The target is the UPF0303 protein PNBC_03540 from Paenibacillus.

Target sequence: MTLTIRQRIEQMEKEELELQFNSFTNDTALQLGLAIVEEARLTGKRITVDITVSGQRLFLHAMEGTVAENEDWIRRKNNVVNHFGWSSWHKALEMQNEGTTLEERYGLPFIDYVGAGGGFPLVQKDKGRIGTVTVSGLPDQEDHDLLISALRRFLSPITK

Starting minibinder sequence: MSARERFEELLRRFEREDPEMFARVRAAAREIGAAYHRIKREHGELTEEDVEEAQDLLESNGIYGSNGQIAMHLAFEFLRALRRAA

Co-folded model of the target and the binder:
Amino acid sequence: MTLTIRQRIEQMEKEELELQFNSFTNDTALQLGLAIVEEARLTGKRITVDITVSGQRLFLHAMEGTVAENEDWIRRKNNVVNHFGWSSWHKALEMQNEGTTLEERYGLPFIDYVGAGGGFPLVQKDKGRIGTVTVSGLPDQEDHDLLISALRRFLSPITK
Amino acid sequence: MSARERFEELLRRFEREDPEMFARVRAAAREIGAAYHRIKREHGELTEEDVEEAQDLLESNGIYGSNGQIAMHLAFEFLRALRRAA
């Protein structure tokens, strides 16, 4: 049965609560960034990946075949995540379901803010949101799902 | 330059540099906006299948990446205009 967009948003709220870190260092960002790139390689996808914490870019990689514009879309996705605290796809689906734009609803112009799949809040438990992990290069749902899949794998301890 | 003026310059540059793709983007945007308008009027809400169908429309017209993001933004501007006219 196909989910309504409201039901999909409820799933995304759960993703945002579940996929949080107990600790996050600069080395964590390197390892997470490499894990995301490996996820893309294993599925034959080509993306640009950005991890930014407290205004510092800790990881950036543009896989072969990607384009310079992907970094600008990452910036616009990050602005949405930093403004709302939600994944950029969550916000996109909320706008689609309301039938409006970020510019009309919030005064946030498209040139600087895009509700599109692939941006996700980096949350450290006990600190809150510390930054963003963002991909660009695939259709919205695919960008989002790749990132969620990589995060789930990364956060799942082998010894559980 | 205001954010709106920057966006309009982006569109003028797009049209100047690739007028055929620009026309396809605008046509797809109108089609998606109209489809979403009909779905919301008839059913009250969108489903995942409706969102997937919009993406399929873009891809069938060769619209990917940045062009797809522009198309979706324009689609929602058209949807908004349709809702105000109704």

All structures and binding effects described here are predicted by computation, not measured.

## Mutant 1: L79G

L79G reduces predicted binding relative to the starting design, which is the initial baseline. Leu79, in the binder's fourth helix, rests against target Gly99, whereas glycine makes no lasting contact. Losing the side chain probably costs both packing and helix stability.

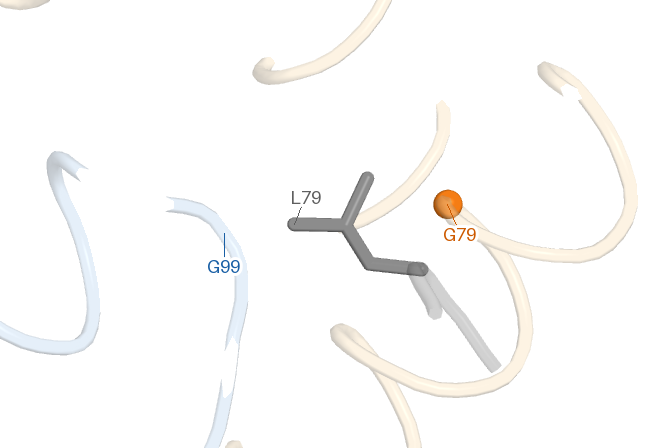
L79G near target Gly99, with the old side chain gray, the new one orange and target residues blue. Only one of the repeated predictions is pictured each time, with dashes for its possible hydrogen bonds; the text goes by what most predictions agree on, which may be fewer bonds.

## Mutant 2: Q55L

With Q55L, the modelled interaction gets much weaker. Gln55 in the binder's third helix lies against target Pro139, while leucine only grazes target Asp140 and Gln141. A hydrophobic side chain may be poorly suited to this polar edge.

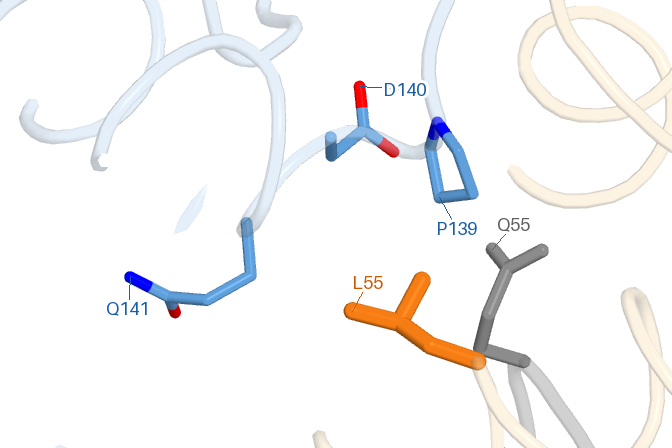
Q55L with target Pro139, Asp140 and Gln141.

## Mutant 3: R6Y

The R6Y mutant is predicted to bind more weakly. Arg6 in the binder's first helix touches target Ile111 and forms a salt bridge with Asp112. Tyrosine keeps neither contact. Nearby binder residues gain contacts with target Glu103 and Phe110, but these apparently do not compensate.

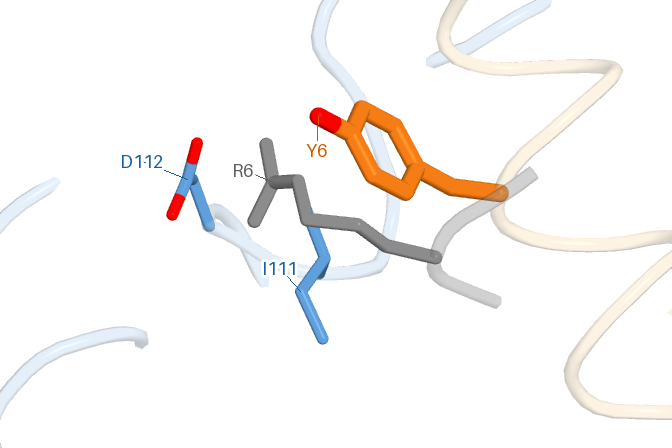
R6Y with target Ile111 and Asp112.

## Mutant 4: R83E

R83E ranks lower than the baseline. Arg83, near the end of the binder's fourth helix, only brushes target Glu98 and Gly99, and glutamate finds no stable partner. A negative charge may be unfavorable near this acidic stretch. Distant contacts also change, including loss of the salt bridge from binder Arg6 to target Asp112.

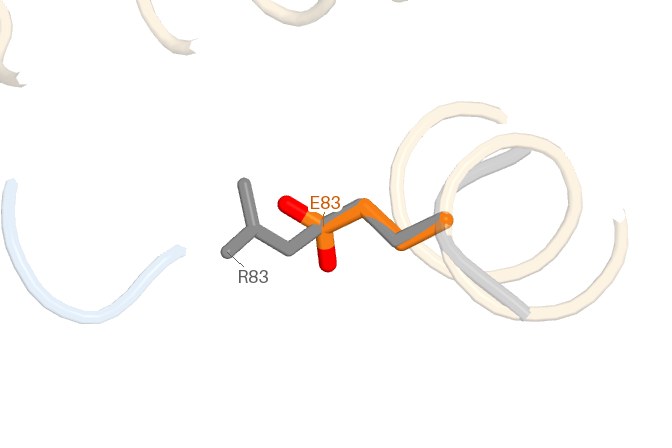
R83E, with the old binder overlaid on the new pose and no target residue close enough to show.

## Mutant 5: F7W

F7W leaves predicted binding essentially unchanged and is not kept. Phenylalanine and tryptophan at this position in the binder's first helix both sit against target Phe110. The larger ring seems to fit without adding anything useful.

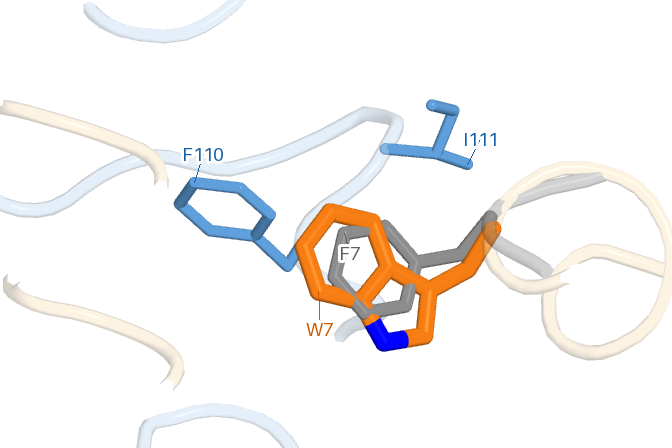
F7W with target Phe110 and Ile111.

## Mutant 6: E48A

Predicted binding is reduced by E48A. Glu48, at the start of the binder's third helix, forms a backbone hydrogen bond with target Leu3 and a salt bridge with Arg8. Alanine keeps the backbone bond and still touches both residues, so the missing charge pair is a likely cause. The hydrogen bond from binder Tyr36 to target Gln96 also disappears.

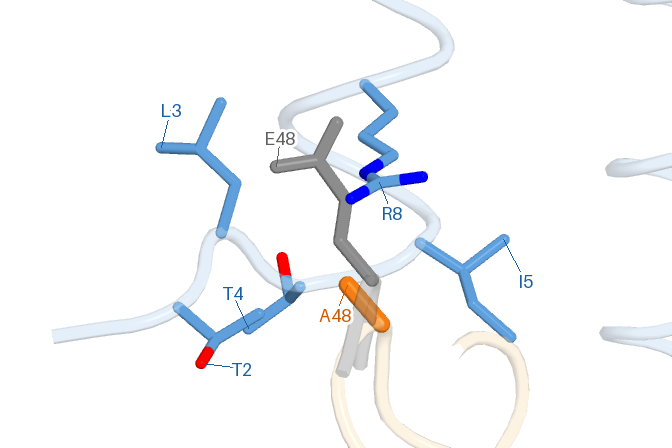
E48A with target Thr2, Leu3, Thr4, Ile5 and Arg8.

## Mutant 7: E77Y

E77Y improves predicted binding and becomes the baseline. Glu77 in the binder's fourth helix places a negative charge close to target Glu103, whereas tyrosine forms a hydrogen bond with that residue. Replacing repulsion with a favorable polar contact probably explains the gain. Binder Arg4 also acquires a backbone hydrogen bond to target Glu103 and a salt bridge with Glu104.

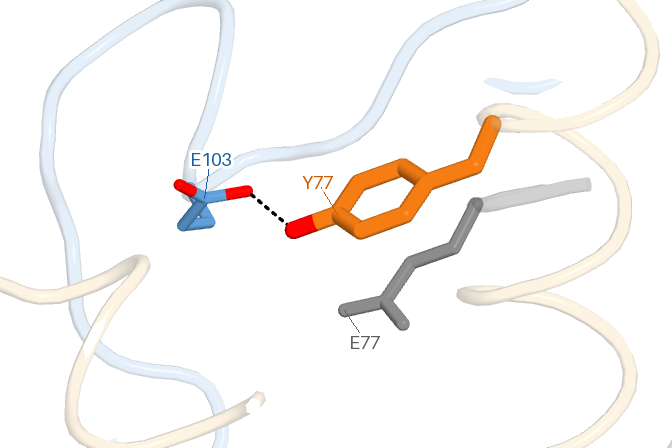
E77Y with target Glu103.

## Mutant 8: E48R

Adding E48R makes the modelled interaction much weaker. The glutamate's links to target Leu3 and Arg8 vanish, and arginine hydrogen-bonds to target Asn97 instead. The binder shifts on the target, and its Arg4 loses hold of Glu103 and Glu104. Repulsion between the new arginine and target Arg8 may drive the rearrangement.

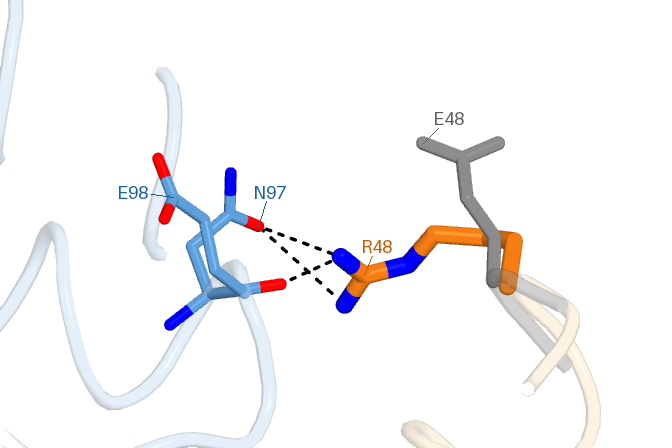
E48R with target Asn97 and Glu98, the old binder overlaid on the new pose.

## Mutant 9: R80N

R80N is predicted to bind more weakly than the baseline. Arg80 in the binder's fourth helix lies along target Glu104 and forms a salt bridge with it. Asparagine makes only a glancing contact with target Gly99, suggesting that this position needs length and positive charge.

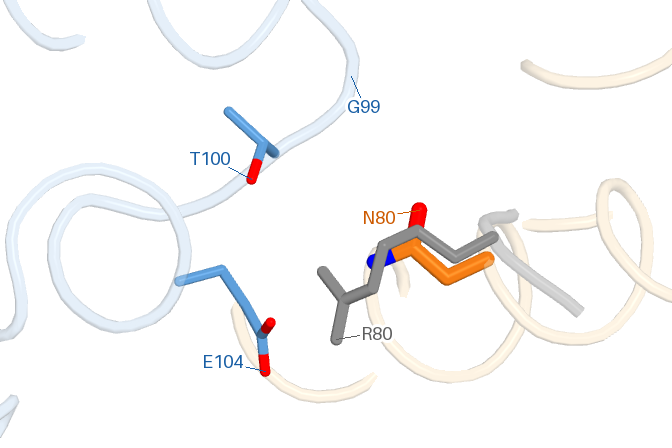
R80N with target Gly99, Thr100 and Glu104.

## Mutant 10: F76M

F76M ranks higher and joins E77Y in the baseline. In the binder's fourth helix, methionine covers the same target residues as phenylalanine: Gln96, Gly99, Thr100 and Thr101. Binder Met72 now reaches target Gln96, and binder Arg80 reaches Thr100. The flexible side chain may follow this surface better than a rigid ring, letting its neighbors settle closer.

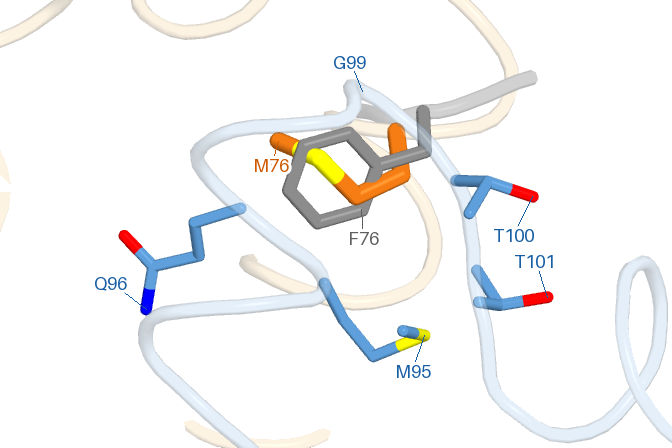
F76M with target Met95, Gln96, Gly99, Thr100 and Thr101.

## Mutant 11: H73A

With H73A, predicted binding is about the same, and the baseline stands. His73 in the binder's fourth helix touches target Thr101, Glu103 and Phe110 and hydrogen-bonds to Glu103. Alanine retains only the Phe110 contact. Binder Tyr77 switches its hydrogen bond from target Glu103 to Thr101, which may help offset the loss.

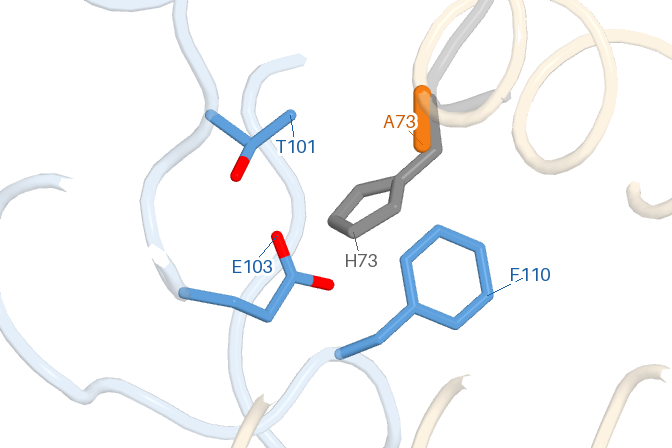
H73A with target Thr101, Glu103 and Phe110.

## Mutant 12: Y36R

Y36R greatly reduces predicted binding. Tyr36 in the binder's second helix both hydrogen-bonds to target Gln96 and presses against it. Arginine preserves a hydrogen bond but not the packing, and binder Arg83 loses its contacts with target Gly99. The aromatic ring appears to provide support that a flexible, charged side chain cannot.

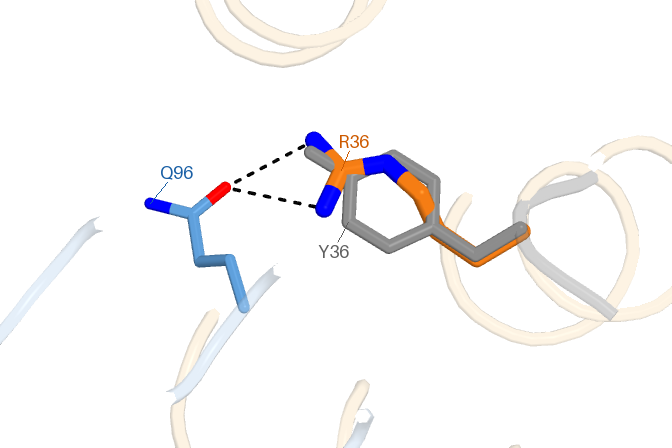
Y36R with target Gln96.

## Mutant 13: E48P

The E48P mutant ranks lower. Proline at this binder position nestles against target Leu3, Thr4, Ile5 and Arg8, but has neither an amide hydrogen for the backbone bond to Leu3 nor a charge to pair with Arg8. All three replacements of Glu48 give up that salt bridge, which points to a need for the acidic group.

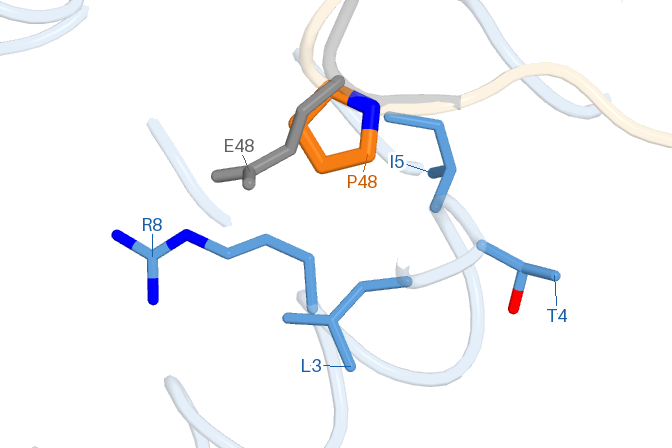
E48P with target Leu3, Thr4, Ile5 and Arg8.

## Mutant 14: S66N

S66N has little effect on the modelled interaction and is not carried forward. Ser66 in the binder's fourth helix hydrogen-bonds to target Glu69 and Trp73 and lies against the Trp73 ring. Asparagine bonds to target Arg76 instead, apparently an even trade of polar partners.

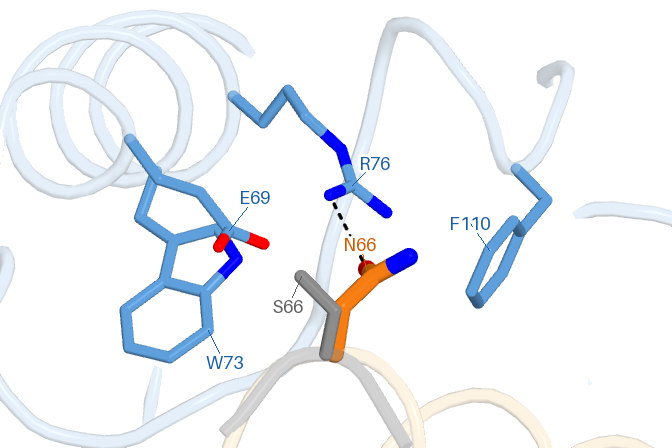
S66N with target Glu69, Trp73, Arg76 and Phe110.

## Mutant 15: L46F

Predicted binding falls with L46F. Leu46, in the loop between the binder's second and third helices, hydrogen-bonds through its backbone to target Ile5 and Asn97. Phenylalanine keeps the Ile5 bond and touches Ile5, Gln96 and Asn97, but loses the Asn97 bond. Binder Lys40 and Arg83 also lose their bonds to target Asn97 and Gly99, respectively, so the bulky ring may disturb the surrounding polar network.

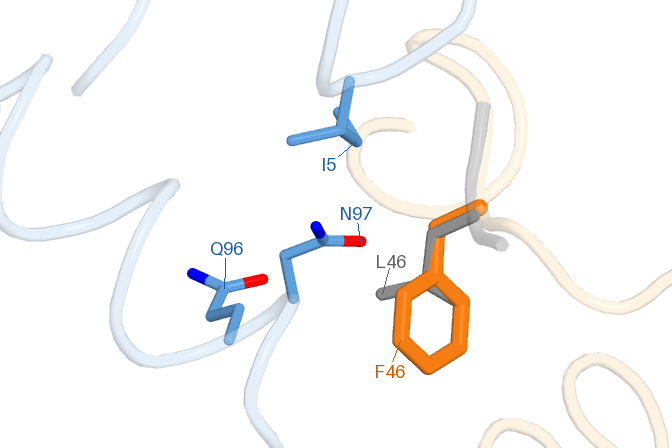
L46F with target Ile5, Gln96 and Asn97.

## Mutant 16: Q69A

Q69A ranks about level with the baseline and is not adopted. Gln69 in the binder's fourth helix contacts target Phe110 and Val114 and hydrogen-bonds to Asp140. Alanine touches target Trp73 and Phe110. The hydrogen bond thus seems dispensable, or else the new packing makes up for it.

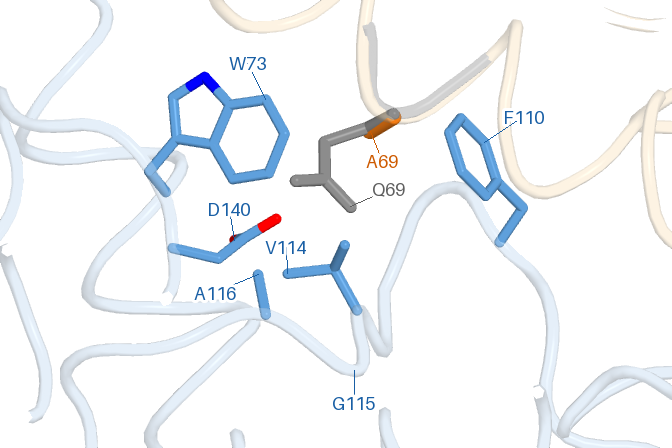
Q69A with target Trp73, Phe110, Val114, Gly115, Ala116 and Asp140.

## Mutant 17: L79F

L79F leaves predicted binding much as it was, so the binder keeps leucine. Both side chains rest on target Gly99, although with phenylalanine binder Arg80 and Arg83 lose packing against target Thr100 and Gly99. Together with L79G, this suggests that a hydrophobic side chain helps here but extra bulk does not.

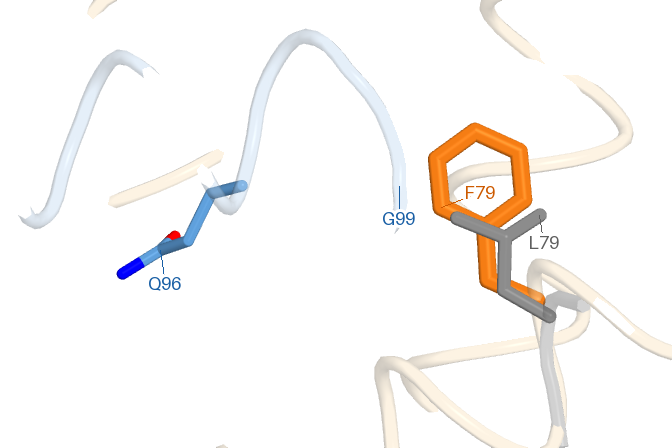
L79F with target Gln96 and Gly99.

## Mutant 18: M72Y

M72Y produces no clear change in predicted binding and is not retained. Tyrosine, like methionine, reaches target Gln96 from the binder's fourth helix. Binder Ala3 gains a contact with target Gly107, while binder Arg80 and Arg83 lose contacts with Thr100 and Gly99. The position appears to tolerate either side chain.

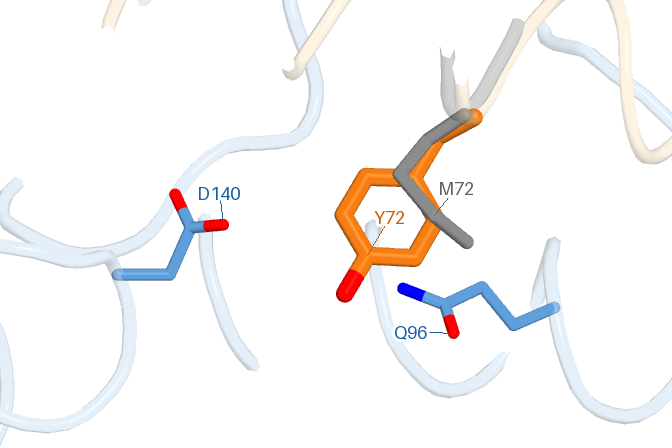
M72Y with target Gln96 and Asp140.

## Final design

The best design is F76M+E77Y. It ranks far higher than the starting design, and its interface is predicted with confidence.

Final sequence: MSARERFEELLRRFEREDPEMFARVRAAAREIGAAYHRIKREHGELTEEDVEEAQDLLESNGIYGSNGQIAMHLAMYFLRALRRAA

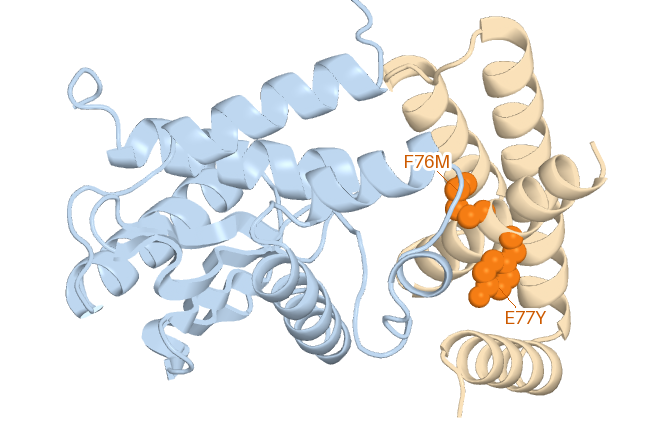
The final complex, with the target pale blue, the binder pale orange and the side chains changed by F76M+E77Y as orange spheres.

## What the target wants from a binder

At the target's N-terminus, the predictions favor glutamate at binder position 48, paired with target Arg8, and backbone hydrogen bonds from binder positions 46 and 48 to target Ile5 and Leu3. Around target Gln96 to Thr101, they favor Tyr36 for combined packing and hydrogen bonding, leucine over phenylalanine at 46, flexible methionine at 76 and a hydrophobic side chain at 79.

The target's acidic residues are best met by hydrogen-bond donors and positive charges: binder Tyr77 at Glu103, Arg80 at Glu104 and Arg83 near Glu98. Binder Arg6 and Gln55 also fare better than the replacements tried. Positions 7, 66, 69, 72 and 73 each tolerate the one edit tested, with contact to target Phe110 preserved at 7, 69 and 73.

The predictions disfavor like charges across the interface, glycine at 79 and leucine at 55. They also argue against giving up a salt bridge, the Tyr36 ring or the backbone bonds near the binder's loop, even when new contacts appear in exchange.